Shaping a minibinder against a PemK-like protein

The target is a PemK-like protein from Microbacterium: MAFSTLLRGLVRALTGRPARAEEVDIRTTRGIRVAYSPSPGGAADGGEIVWTWVPFQENPRQGKDRPVLVIGRAGRAHAWAMKLTSKSHVGDREYVSLGSGAWDASRRESWLDLDQLYRVPDAAVRREAAALDARTFRRVAAELQRRYGWRI

The starting design is a 90-residue helical minibinder: SDEEKVNEILKEIRDDEVIEDAELYKKKLIKKMKKLVKKLAKLFPKAAKKLYKIYKKYAKKAKKYANSIEDSADLAAEFAVDIAEELEKQ

The two are predicted to dock like this:
Amino acid sequence: MAFSTLLRGLVRALTGRPARAEEVDIRTTRGIRVAYSPSPGGAADGGEIVWTWVPFQENPRQGKDRPVLVIGRAGRAHAWAMKLTSKSHVGDREYVSLGSGAWDASRRESWLDLDQLYRVPDAAVRREAAALDARTFRRVAAELQRRYGWRI
Amino acid sequence: SDEEKVNEILKEIRDDEVIEDAELYKKKLIKKMKKLVKKLAKLFPKAAKKLYKIYKKYAKKAKKYANSIEDSADLAAEFAVDIAEELEKQ
């Protein structure tokens, strides 16, 4: 049985509810370490692009399944992540281009929203073996350090 | 298969009762963790000692540190990771 499938089943059985990503206040959240360490096993690590249900900012009881970039671990059972969009944001300082890759079936350019941070339970993550290249992740990490002072 | 037997155990543990009281939620969680570990230890006898050690660790953490449903749910998520990692070795 795949690790993520087993983990999802365990959490559902114990808590009686599906695990879901939660937006946190990006300006006040502490202890974030941005790290590049994609790996094939276990929980998703920094640099991986995964799918999870993401609440809408204006109405967090609603949301949709979206790709997110994992930027680091948030303790033993969670990850810090930021959402992707295929809507172009050229010239928008709140976004960084990730280019295109395997995470988008249409191979559209993806943009990372740098202004919203999510704490994502590992049980809420669906992995599809997609990762950002180290060079592009390094650009993202540098911008996050510049904007928020997070450790690298 | 072992996967089918694990899934059957998870179905036996799961219930969708909504509990809004933090102390009742915590008490029910601790009972579910014990029941789960007991059933898994029978299925994987070589893992039994570690599985019970994981149960004791998280039951103690829940009793000492969990003051809300959110605290208890976070501990359940961590417990689940420890269990899943142990089962992968089997």

The binder's first, second and fourth helices lie against a helix near the target's N-terminus, covering its Phe3, Leu6, Leu7, Leu10, Ala13 and Leu14. Alongside, acidic side chains on the fourth helix form salt bridges with the target's Arg76 and Arg119. All structures and changes in binding here are computed, with none measured. Every substitution is in the binder and is made on the best design so far.

1. Do Ala77 to Ile and Val81 to Glu leave predicted binding intact? No, they impair it severely. Ile77 reaches the target's Val11, but position 81 gives up the target's Leu7, Arg76 and Ala77 and puts a negative charge beside its Asp122. The salt bridge from binder Glu85 to Arg76 also goes. Lost packing and charge repulsion are plausible causes, though neither substitution is tested alone.

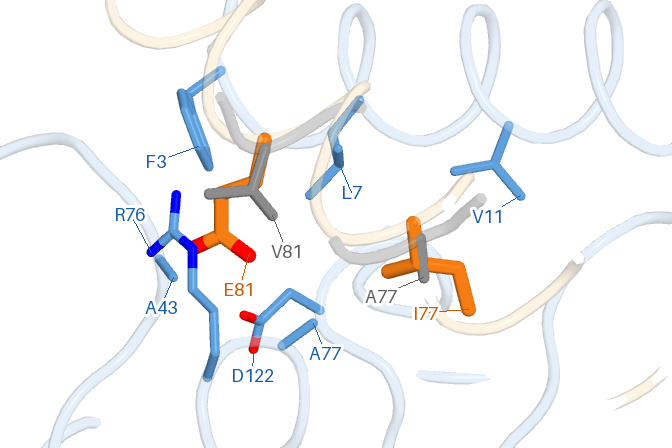
Ala77 to Ile and Val81 to Glu near the target's Leu7, Val11, Arg76 and Asp122, with old side chains gray, new ones orange and target residues blue. Throughout, dashed lines are the polar contacts of just the one model drawn; the text counts only contacts that most of the models share.

2. Is the design with Arg14 to Trp and Asp82 to Trp a predicted improvement or a regression? A regression. Loop residue 14 still lies against the target's Arg12 and Ala13, while Trp82 touches its Arg76 without the old salt bridge. Binder Asp74 loses its bridge to the target's Arg119 too, and new contacts along the second helix apparently cannot compensate.

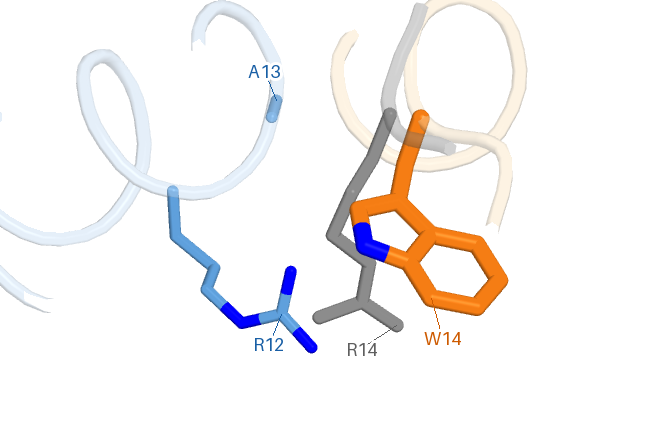
Arg14 to Trp beside the target's Arg12 and Ala13.

3. Does Glu78 to Arg push the expected affinity up or down? Down. Glu78, on the fourth helix, only grazes the target's Arg76 and Ala77, whereas arginine rests against Arg76. Trading an acid for a positive charge beside that arginine probably costs more than the contact earns.

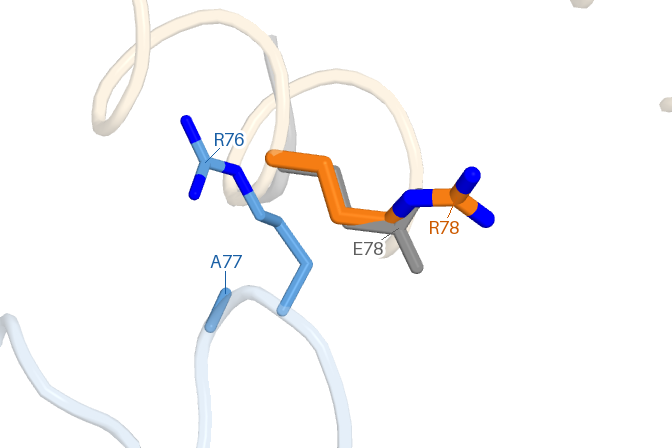
Ala77 and Arg76 of the target, with the binder's Glu78 to Arg substitution.

4. Is it correct that Ala77 to His outperforms the best design so far in modelled binding? Correct, and it is carried forward. The small alanine hardly reaches the target, but the histidine ring settles against its Val11, His78 and Pro121. Filling this space seems to outweigh binder Val81 losing touch with the target's Arg76.

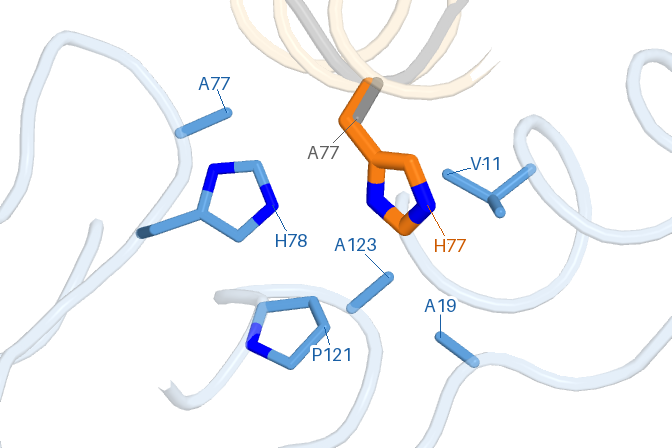
Ala77 to His among the target's Val11, Ala19, His78 and Pro121.

5. Does predicted binding survive Leu87 to Ile? Yes, essentially untouched, so Leu87 stays. Both side chains meet the target's Leu6 from the end of the fourth helix, suggesting that the branching pattern matters little here.

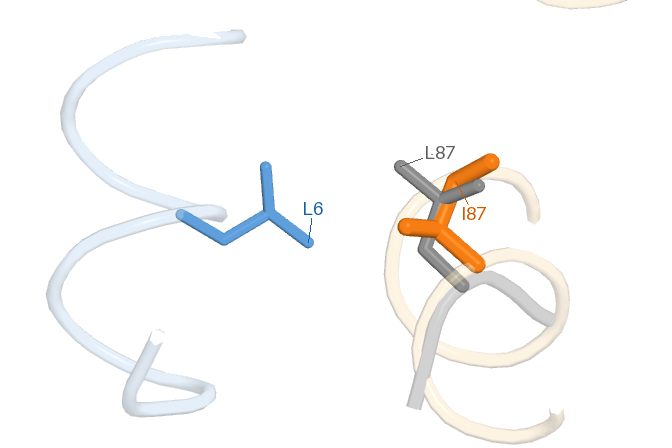
Leu87 to Ile against the target's Leu6.

6. Are Glu3 to Lys and Glu88 to Asp a step forward or back for computed binding? Neither; the design performs on par and is set aside. Lys3 touches the target's Met1 as glutamate did, despite the reversed charge. The shorter Asp88 no longer reaches the target's Phe3, a contact that looks dispensable.

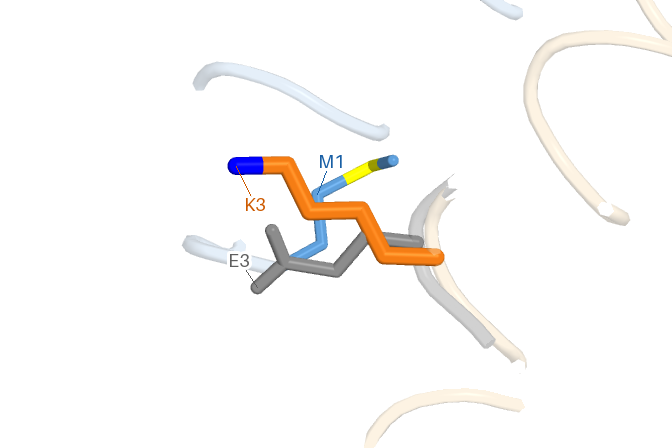
Glu3 to Lys next to the target's Met1.

7. Which way do Arg14 to Asn and Ala73 to Ile move the predicted affinity? Up, giving a new best design so far. Asn14 keeps contact with the target's Ala13 and removes a positive charge near its Arg12. On the fourth helix, Ile73 reaches the target's Thr15 and Arg17, where alanine made no lasting contact, and binder His77 now also meets the target's Ala19. This design alone cannot separate the two substitutions.

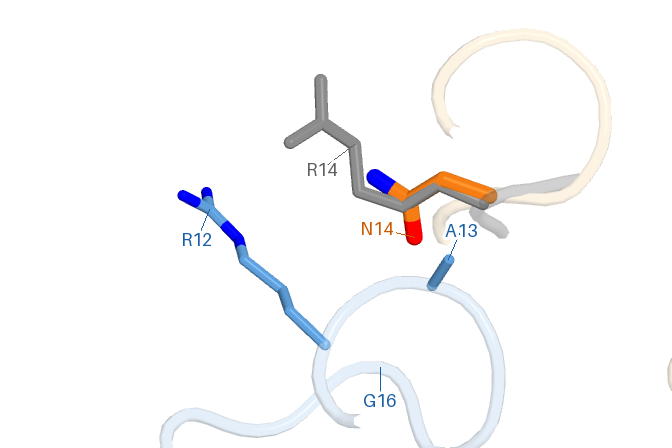
Arg14 to Asn near the target's Arg12, Ala13 and Gly16.

8. Is Leu87 to Phe expected to beat the best design so far? No, performance is on par, and leucine stays. The ring covers the target's Leu6, just as leucine and isoleucine do. New contacts elsewhere, including a hydrogen bond from binder Glu88 to the backbone of the target's Gly42, bring no clear benefit.

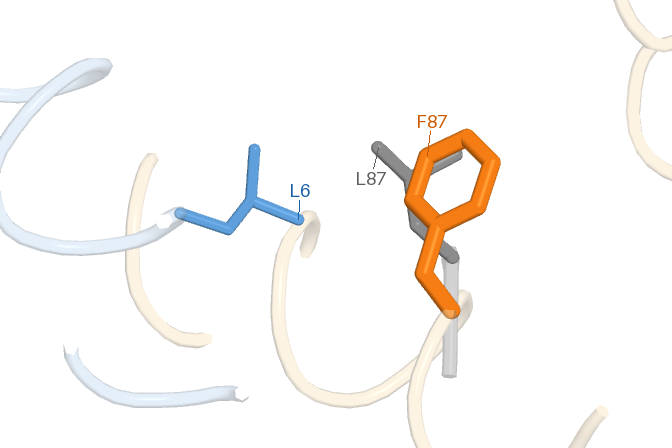
Leu87 to Phe beside the target's Leu6.

9. Does Leu29 to Val preserve modelled binding? Yes, it is about the same, and the substitution is not kept. The shorter side chain on the second helix only brushes the target's Leu14, while binder Tyr25 gains packing against the target's Thr15. Binder Lys32 and Phe79 also cover Leu14, which may explain the tolerance.

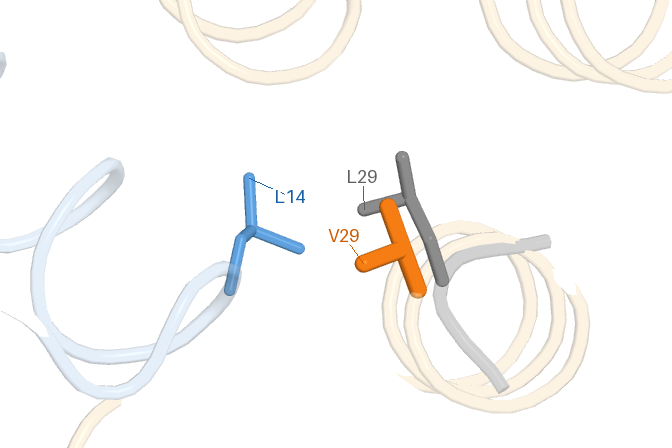
Leu29 to Val facing the target's Leu14.

10. Do Lys32 to Phe and Glu78 to His make for a predicted improvement or a regression? A regression. Phe32 still touches the target's Leu14 but cannot offer lysine's hydrogen bond to the backbone of its Ala13. His78 shifts from the target's Arg76 to its Ala77, and binder Ile73 loses the target's Thr15. Either substitution could be responsible, though both designs that remove the acid at 78 fare worse.

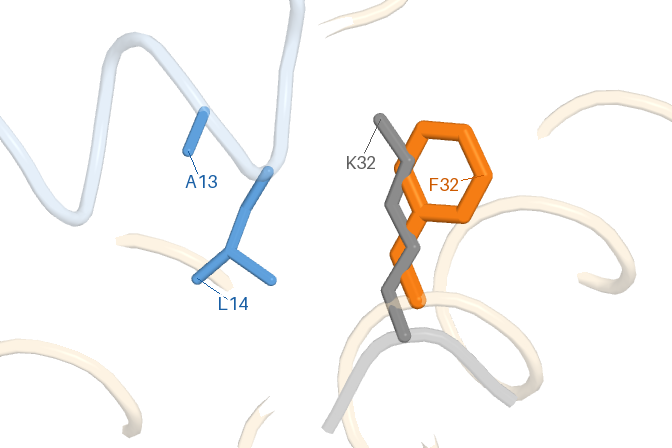
Lys32 to Phe by the target's Ala13 and Leu14.

11. Do Asp74 to Glu and Asp82 to Glu raise or lower the computed affinity? Neither, it seems, so the aspartates remain. The longer acids keep their salt bridges to the target's Arg119 and Arg76, respectively. Although nearby packing shifts, charge appears to count for more than length.

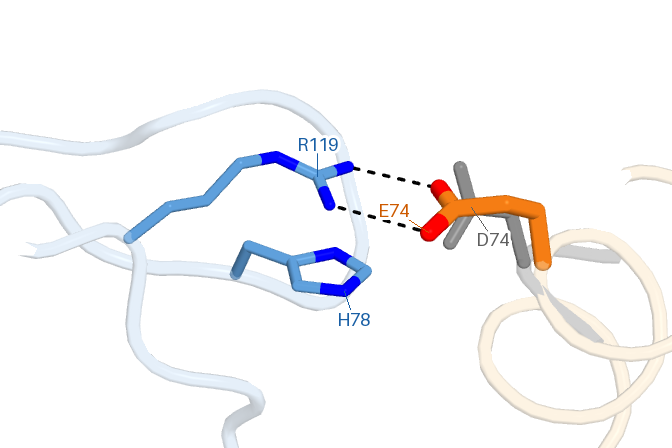
Asp74 to Glu near the target's His78 and Arg119.

12. Would it be fair to say that Met33 to Gln improves predicted binding? No, it is level with the best design so far, which stands. Both residues merely skim the target's Leu14 from the second helix, so a polar replacement probably has little to disrupt.

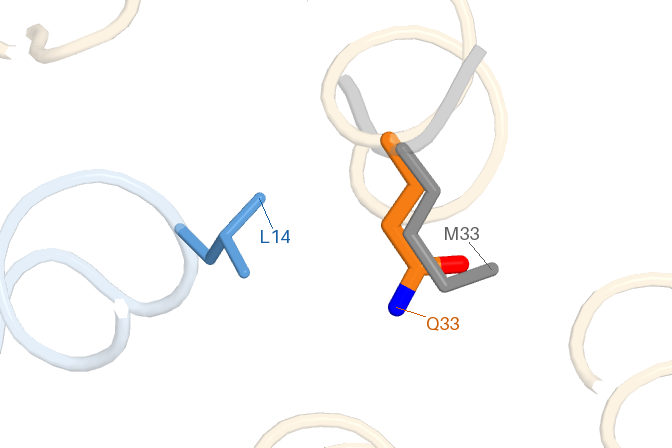
Met33 to Gln near the target's Leu14.

13. Does Tyr25 to Asn leave the expected binding intact? Yes, virtually unchanged, and tyrosine is retained. Asparagine loses the hydrogen bond to the backbone of the target's Thr15, and binder Ile73 slips off that residue too. The contacts do not explain why this costs so little.

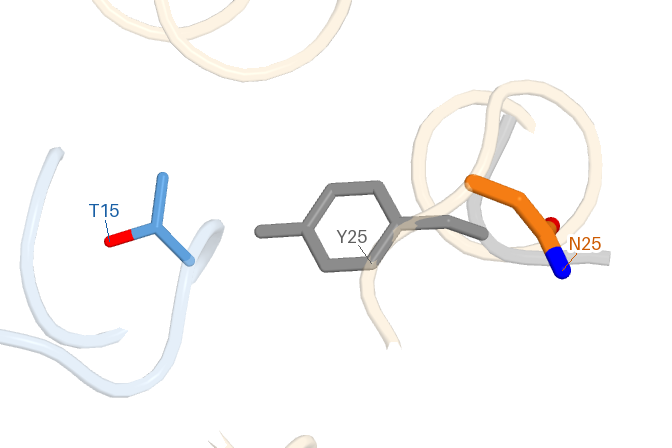
Tyr25 to Asn opposite the target's Thr15.

14. Is modelled binding better or worse with Leu36 to Ile and Glu88 to Gly? Neither; it is comparable, and the pair is dropped. Ile36 keeps the target's Leu10 and adds its Leu14, while both Gly88 and binder Glu85 lose the target's Phe3. The gains and losses may cancel, or may all be minor.

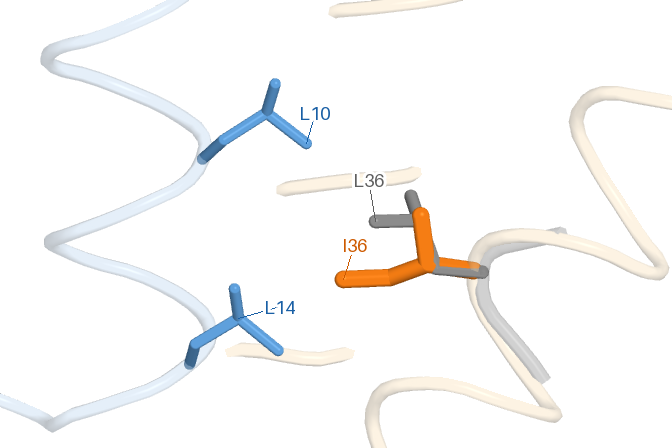
Leu36 to Ile against the target's Leu10 and Leu14.

15. Do Ala80 to Lys and Glu88 to Arg send the predicted affinity up or down? Sharply down, and the binder can no longer be placed reliably on the target. Ala80 sits against the target's Leu10 in the hydrophobic core of the interface, where a long, charged lysine would probably struggle to fit. Position 88 has tolerated Asp and Gly, which points toward Lys80, although Arg88 is not tested alone.

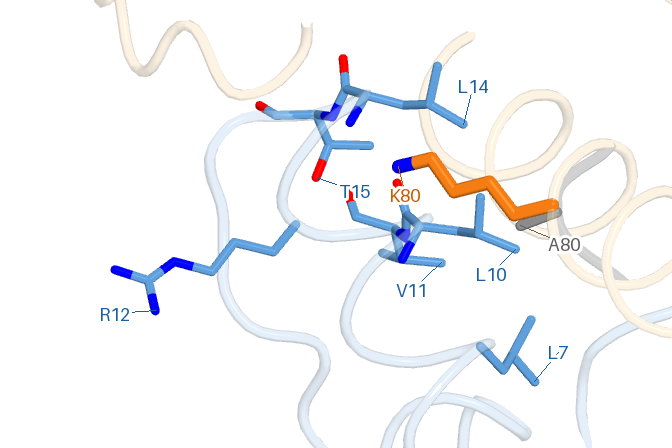
Ala80 to Lys laid onto the earlier design's pose, near the target's Leu7, Leu10, Val11 and Leu14.

16. Does returning Asn14 to Arg outperform the best design so far in computed binding? No, the two are on par, so asparagine stays. Arginine again lies against the target's Arg12 and Ala13, with no evident penalty for the like charges. This suggests that Ile73 supplied most of the gain in design 7.

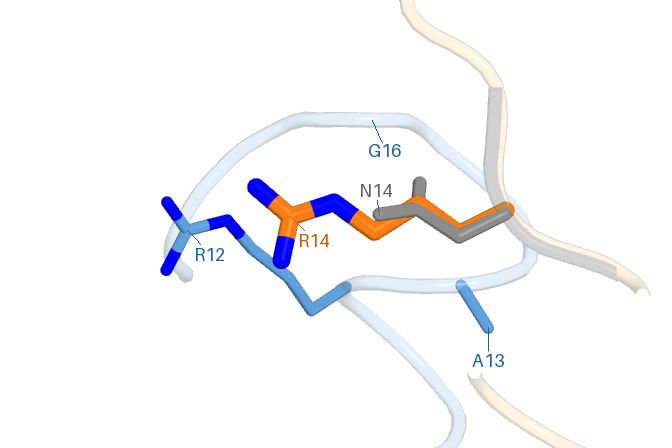
Asn14 to Arg beside the target's Arg12, Ala13 and Gly16.

The best design overall is design 7, which carries Arg14 to Asn, Ala73 to Ile and Ala77 to His. It is predicted to bind far better than the start, with a confidently modelled interface.

Its sequence is: SDEEKVNEILKEINDDEVIEDAELYKKKLIKKMKKLVKKLAKLFPKAAKKLYKIYKKYAKKAKKYANSIEDSIDLAHEFAVDIAEELEKQ

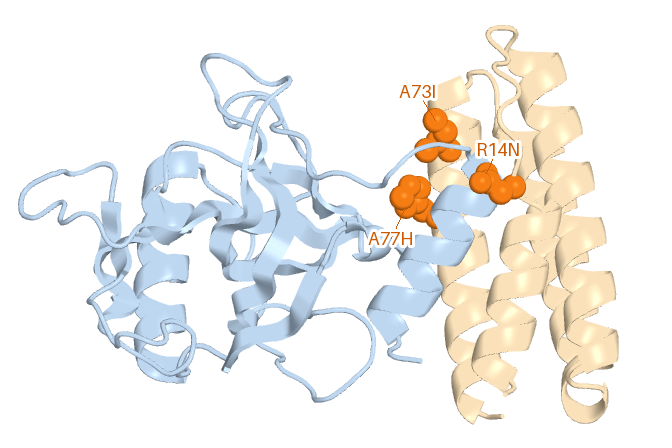
The final complex, with the target pale blue, the binder pale orange and side chains that differ from the start as orange spheres.

For this target, the predictions favor a binder whose fourth helix carries most of the interface. Histidine at 77 fills the space by the target's Val11, His78 and Pro121, and isoleucine at 73 extends the contact toward its Arg17. Small nonpolar side chains, Ala80 and Val81, suit the target's Leu10 and Leu7, while Leu, Ile or Phe at 87 can cover its Leu6.

Around that core, the predictions favor acids at binder positions 74, 78, 82 and 85, facing the target's Arg119 and Arg76, and a hydrogen-bond donor such as Lys32 for the backbone of its Ala13. Binder positions 3, 14, 25, 29, 33, 36 and 88 allow some variety. The clearest thing to avoid is arginine at 78. Charges at 80 or 81, tryptophan at 82 and phenylalanine at 32 also look risky, though that evidence comes only from paired substitutions.